# Side-chain swaps in a nanobody against an anti-anti-sigma factor

The site on this anti-anti-sigma regulatory factor poses a problem of mixed chemistry. It is largely helical, with leucine, valine and isoleucine side chains lying among small polar residues and charged groups. A nanobody must cover the nonpolar parts while leaving the polar ones either paired or exposed to water. Every structure and outcome here is computed, and none rests on a binding measurement.

Target sequence: MTKIAYPRVLVETIHGVTIANFADTEILNEEVIGEIDEQLQELIGGLGQADLLLNFREVRLMSSTMLAVLLKFARRVSAAQGRLKLCCIAPDLAQVFKITRFDRIFEIYDEESKALDSF

Starting nanobody: EVQLVESGGGLVQPGGSLRLSCAASGFTFRLYIMSWVRQAPGKGLEWVSYIMSLVDYTNYADSVKGRFTISRDNSKNTLYLQMNSLRAEDTASYYCARLNVALKRYDVWGQGTLVTVSS

Co-folded model of the target and the binder:
């Protein structure tokens, strides 16, 4: 039996929505970000068309490289005709999304339950 | 030493074109979101455009969409702004700026290059 391990991206399914929880508090290191990218790409590759929720509850900081990973993932989900939403972005981290205008690109919810209900 | 140096400004007639360049040194250019920001005489700063480094994505202020094109050459550590269909209101000093996503601010600025659009 082959088991896929996602140590950077902790996956669960609730009511048909696949939730990817980022495990790292600071997503700044290129090696860490590379692993996140690989795990997200493997996740969507295995799922295909899916309802996906990225949960940022544990995340306090991230770099521009991680923003590129998020956009790459969003494009892949969209190409597979899935839906991607984000949740639980702390107010300080939310400023990153405002300065990059990513808050105009992504559907973002304060709470996981509200995001889940929106699918 | 971290530096950004703009060039390519000048006097141009309305409807004309200019290409601005920004030479970067002292940091890993390919990893940063880079922006153009302008300041008209006696006015505040106005964000113009940004370009991501690791994914093909650009963003523009509404005032310049369709007329300006941001680009970069990571092998030359150079950021560009192609400005077409120039208008009098585009008269400004144009600054190249590096976005520090973790710090949520533009942390390195060039000295600026003046663009004057006048009959």

Residues are numbered sequentially along each chain, without an antibody numbering scheme. Target residues are always marked as such, and all others belong to the nanobody. Each step makes one swap in the parent, meaning the best design so far.

## 1. Leu31Lys

Leu31 in CDR1 rests against target Glu30, and its backbone hydrogen-bonds to target Ser64. With lysine here the modelled interaction gets stronger, and the variant becomes the parent. The backbone bond persists while the Glu30 contact disappears. No salt bridge is seen, but lysine may suit the acidic neighbourhood better than leucine.

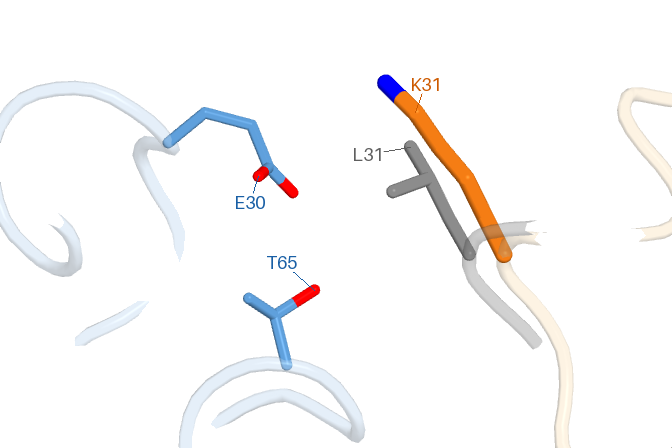
Leu31Lys near target Glu30 and Thr65, with the old side chain gray, the new one orange and target residues blue. The close-ups each come from a single predicted structure, whose polar contacts are dashed; the text follows the consensus of the predictions, so the two can differ.

## 2. Lys104Asp

Lys104 in CDR3 forms a salt bridge with target Asp92 and lies along target Gln95 and Val96. The aspartate variant is expected to be a much weaker binder. The nanobody adopts another pose, in which Asp104 has no lasting contact with the target. Repulsion from target Asp92 is a plausible cause.

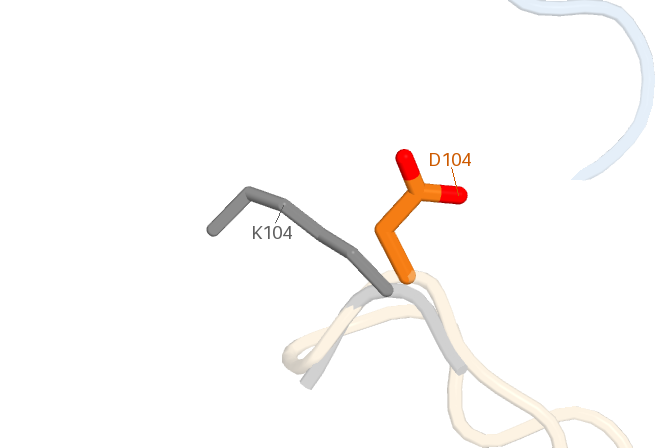
Lys104Asp, with the parent superposed on the variant's pose and no target residue near enough to draw.

## 3. Ile33Ser

Ile33 in CDR1 sits against target Ser64. Swapping it for serine is expected to hurt badly. The complex cannot be modelled reliably, so the new contacts are unknown. The small polar side chain may leave empty a space that isoleucine fills.

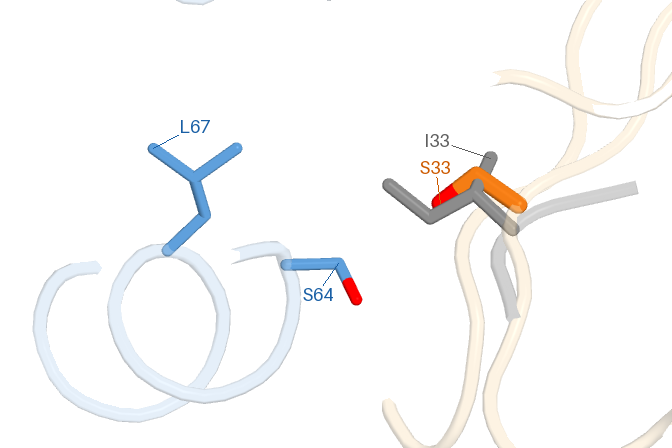
Ile33Ser beside target Ser64 and Leu67.

## 4. Ile33Leu

Leucine is an isomer of Ile33, the residue that meets target Ser64. The modelled interaction gets weaker with this swap. Leu33 only grazes target Ser64 and Thr100, suggesting that moving the branch one carbon outward spoils the fit.

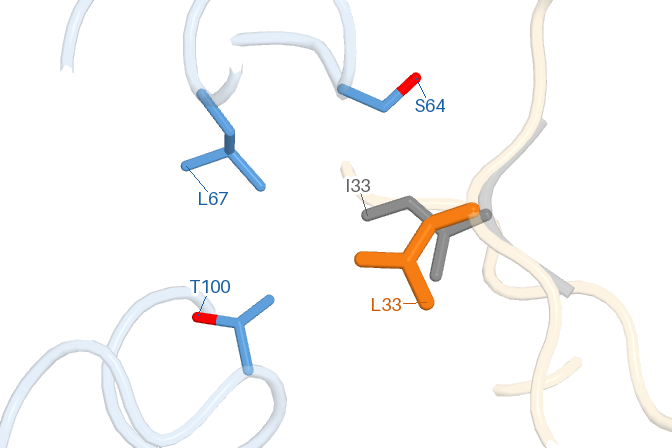
Ile33Leu with target Ser64, Leu67 and Thr100.

## 5. Leu99Ile

Leu99 in CDR3 makes a nonpolar contact with target Ile99, which happens to share its number. With isoleucine in the nanobody, the design is expected to be a far weaker binder. The contact dwindles to a light touch, probably because a side chain branched next to the backbone presents less bulk at its tip.

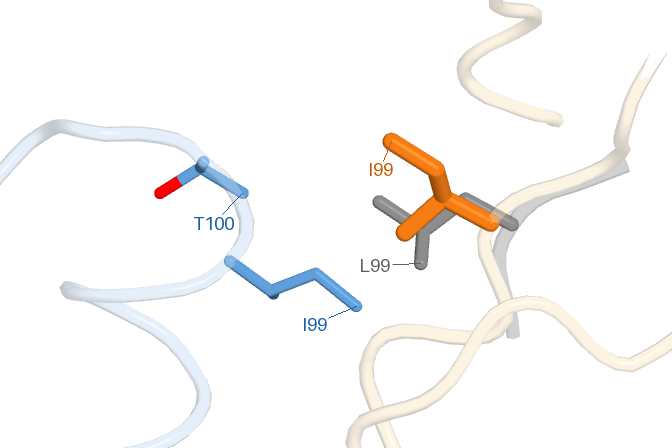
The nanobody's Leu99Ile swap beside target Ile99 and Thr100.

## 6. Met52Val

In the parent, Met52 of CDR2 lies across target Leu67, Ala68 and Leu71. Valine makes the modelled interaction much weaker. No trustworthy pose emerges, so any explanation is tentative, but valine is probably too short to cover the hydrophobic helix face that methionine spans.

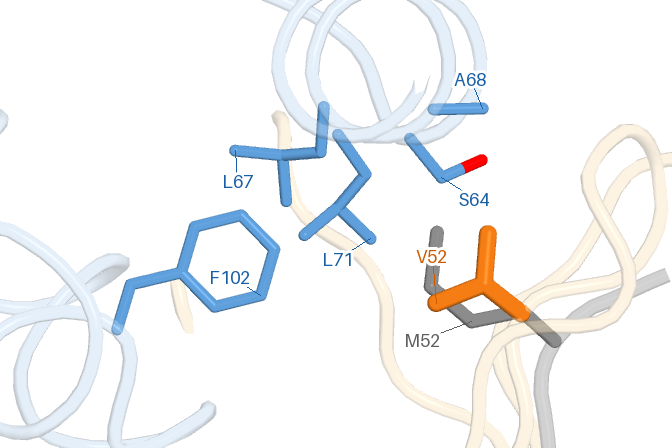
Met52Val with target Ser64, Leu67, Ala68, Leu71 and Phe102.

## 7. Val101Leu

Val101 in CDR3 nestles among target Ser63, Ser64, Leu67 and Val96. Leucine is expected to hurt. It touches the same residues, so the contacts alone do not explain the loss, although the extra carbon may crowd an already filled space.

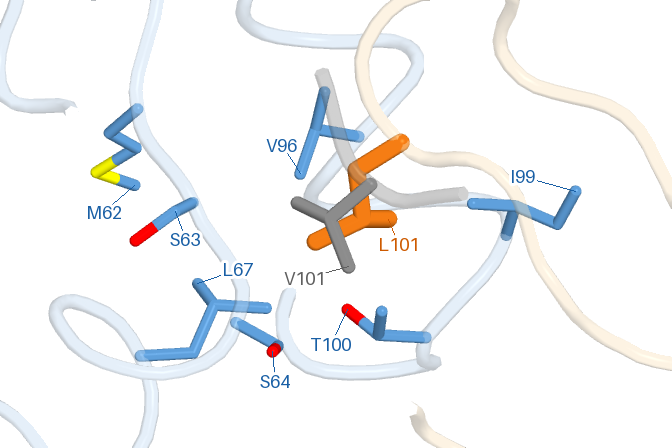
Val101Leu amid target Ser63, Ser64, Leu67 and Val96.

## 8. Lys104Arg

Arginine keeps the positive charge with which Lys104 pairs with target Asp92, next to target Gln95 and Val96. The modelled interaction is essentially unchanged, and the parent keeps lysine. Arg104 touches the same residues, with a hydrogen bond to the Asp92 backbone replacing the salt bridge. The two arrangements appear to be worth about the same.

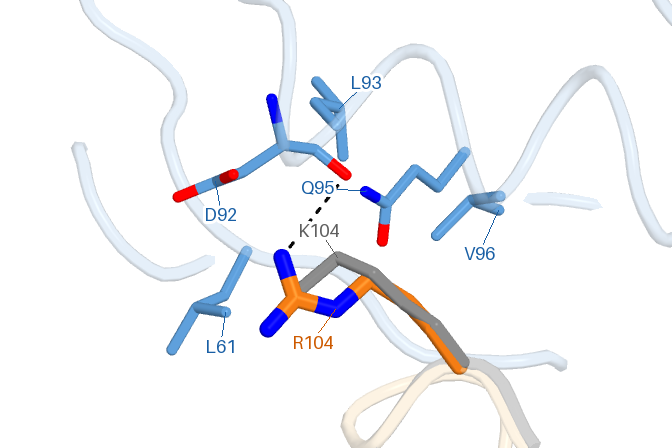
Lys104Arg near target Asp92, Gln95 and Val96.

## 9. Val101Ile

Isoleucine adds one carbon to Val101, which contacts target Ser63, Ser64, Leu67 and Val96. This variant is expected to be a weaker binder. Its neighbours are again unchanged. Because isoleucine keeps valine's branch point, added volume is the likelier problem.

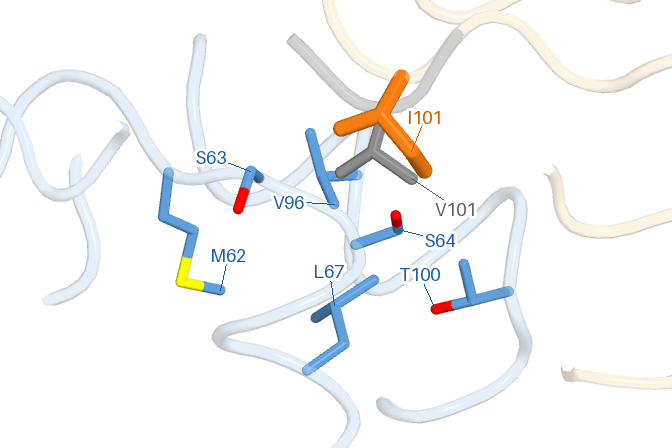
Val101Ile among target Ser63, Ser64, Leu67 and Val96.

## 10. Lys104Ala

Alanine cuts Lys104, which reaches target Asp92, Gln95 and Val96, back to a methyl group. The swap is expected to help and is carried forward alongside Lys31. The salt bridge goes, but Ala104 still touches target Gln95 and Val96, and Tyr106 now meets target Ile99. A small side chain may let CDR3 settle closer, outweighing an ion pair that competes with water.

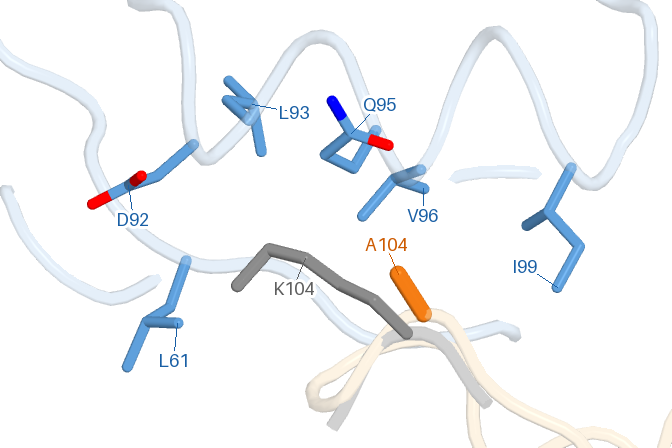
Lys104Ala with target Asp92, Gln95, Val96 and Ile99.

## 11. Tyr106Phe

Tyr106 in CDR3 leans on target Ile99, and phenylalanine removes only its hydroxyl. The modelled interaction gets weaker. The ring still reaches target Ile99, and the hydroxyl had no identified hydrogen bond to the target, so the contacts leave this result unexplained.

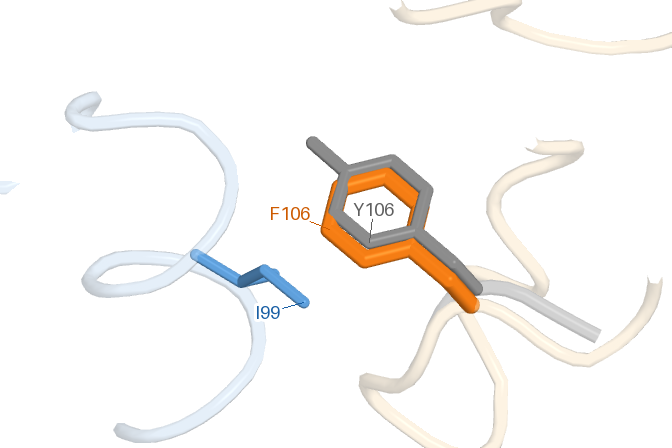
Tyr106Phe next to target Ile99.

## 12. Asp56Tyr

Asp56 in CDR2 hydrogen-bonds through its backbone to target Arg75. Tyrosine here is expected to hurt. The backbone bond survives, and the ring finds no new partner. Aspartate's negative charge may be useful near the arginine even without a salt bridge.

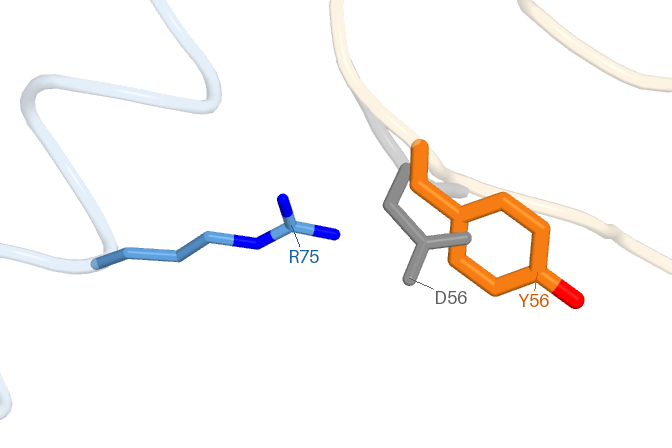
Asp56Tyr next to target Arg75.

## 13. Ile33Leu with Ala104 present

Ile33 still contacts target Ser64, and leucine now replaces it in the parent carrying Ala104. As in step 4, the variant is expected to be a weaker binder. Leu33 merely brushes target Thr100 and misses target Ser64, so the change in CDR3 does not seem to relax the shape requirement.

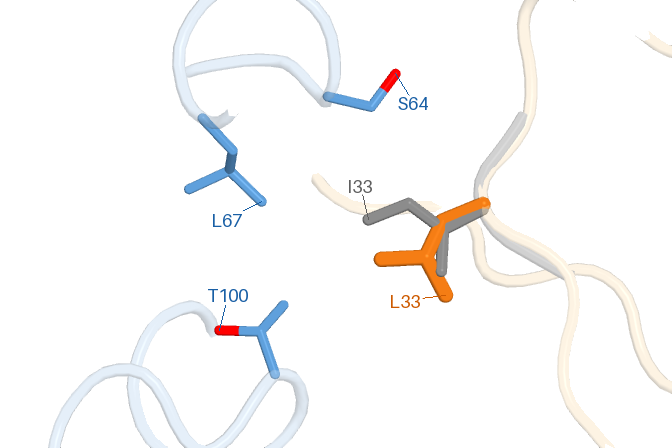
Ile33Leu in the Ala104 background, with target Ser64, Leu67 and Thr100.

## 14. Ala104Leu

Ala104 touches target Gln95 and Val96. When it becomes leucine, the modelled interaction gets much weaker. Leu104 keeps those partners, but Tyr106 loses target Ile99. Branched bulk may hold the loop away from the helix, without the polar tip that could partly compensate in lysine or arginine.

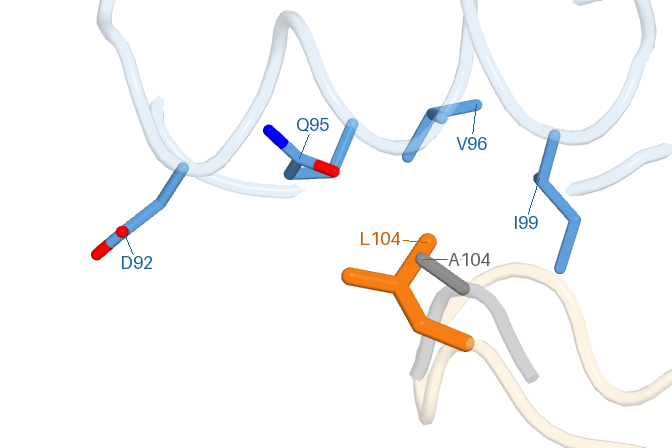
Ala104Leu with target Asp92, Gln95, Val96 and Ile99.

## 15. Ile33His

Histidine puts a polar ring where Ile33 meets target Ser64. It is expected to hurt severely. His33 keeps that contact and hydrogen-bonds to the Ser64 backbone, while Leu54 gains target Ala68 and Val55 loses target Leu71. The ring appears to shift CDR2, at a cost that the hydrogen bond does not repay.

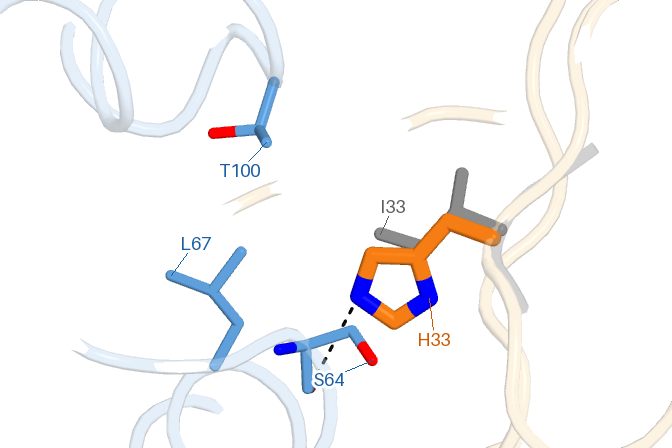
Ile33His beside target Ser64, Leu67 and Thr100.

## 16. Ile33Met

Methionine offers a flexible, unbranched chain in place of Ile33 against target Ser64. The result is expected to be a weaker binder. Met33 reaches both target Ser64 and Thr100, so wider contact is not enough. Isoleucine's compact, early-branching shape may be what all the replacements lack.

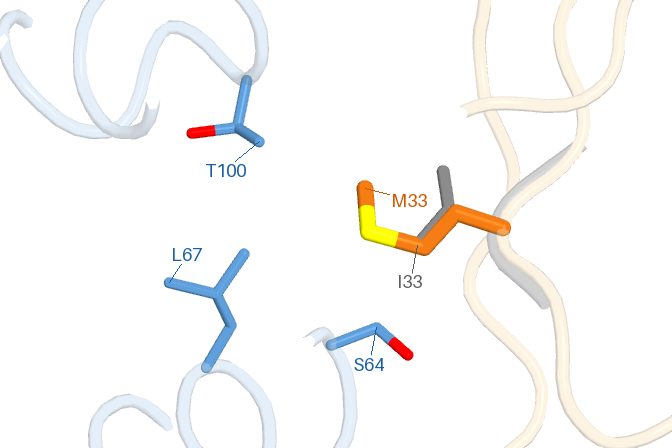
Ile33Met with target Ser64, Leu67 and Thr100.

## 17. Val101Met

Val101 remains enclosed by target Ser63, Ser64, Leu67 and Val96. Methionine makes the modelled interaction far weaker. Met101 loses target Ser64, and Val55 parts from target Leu71. Together with leucine and isoleucine, this suggests a tight space where extra length can disturb distant contacts.

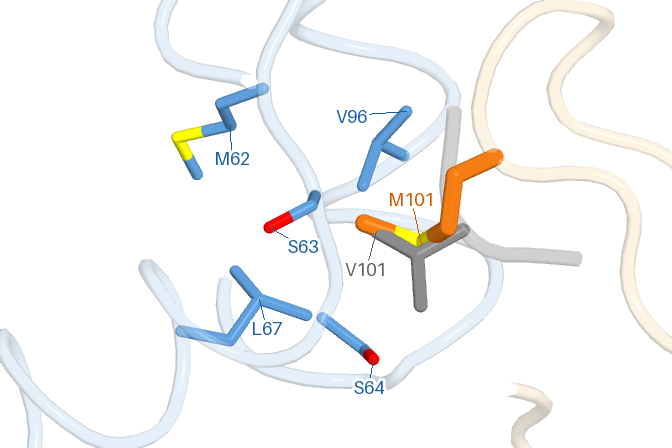
Val101Met among target Ser63, Ser64, Leu67 and Val96.

## 18. Tyr50Leu

Tyr50 in CDR2 lies against target Thr100 and hydrogen-bonds to its backbone. The leucine variant is expected to be a stronger binder and is kept. Leu50 retains the contact, while Tyr57 takes over the hydrogen bond and gains target Phe102. Asn59 also reaches target Arg101. Removing the ring probably lets these neighbours move in.

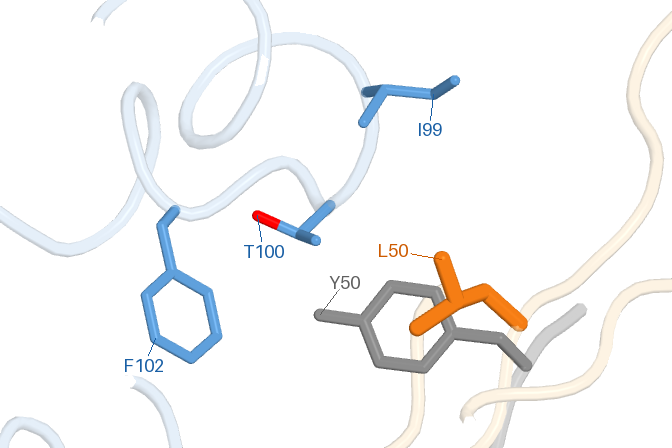
Tyr50Leu near target Ile99, Thr100 and Phe102.

## The resulting design

The best design combines Leu31Lys, Tyr50Leu and Lys104Ala. Its interface is modelled with confidence, and it is expected to be a much stronger binder than the starting nanobody.

Final nanobody: EVQLVESGGGLVQPGGSLRLSCAASGFTFRKYIMSWVRQAPGKGLEWVSLIMSLVDYTNYADSVKGRFTISRDNSKNTLYLQMNSLRAEDTASYYCARLNVALARYDVWGQGTLVTVSS

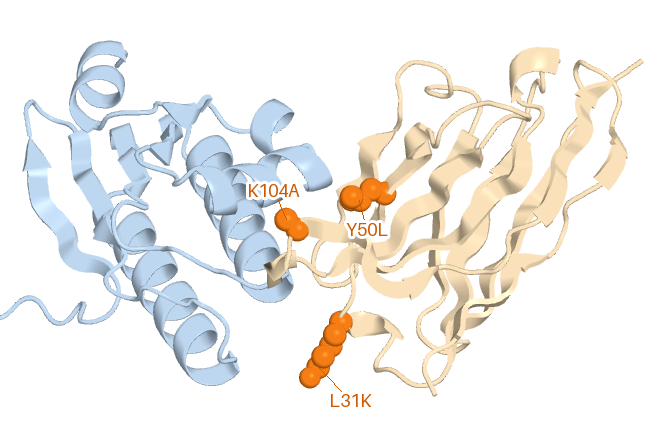
The whole final complex, with the target pale blue, the nanobody pale orange and side chains that differ from the start as orange spheres.

## What this target wants from a binder

The predictions favor closely fitted nonpolar side chains at the core: Ile33 against target Ser64, Leu99 against target Ile99, and Val101 between target Ser63, Ser64, Leu67 and Val96. Met52 appears to supply the reach needed for target Leu67, Ala68 and Phe102. Val55 and Tyr57 extend the coverage to target Leu71, though neither was varied.

At positions 50 and 104, the models prefer smaller side chains, leucine and alanine, which seem to let Tyr57 and Tyr106 engage the target. They also favor Lys31 near target Glu30, Asp56 near target Arg75, and tyrosine over phenylalanine at 106.

The predictions argue against enlarging Val101, shortening Met52, exchanging leucine and isoleucine at 33 or 99, making position 33 polar, or placing an acid or a branched nonpolar side chain at 104. In these models, an individual hydrogen bond or salt bridge can matter less than how well the surrounding loop fits.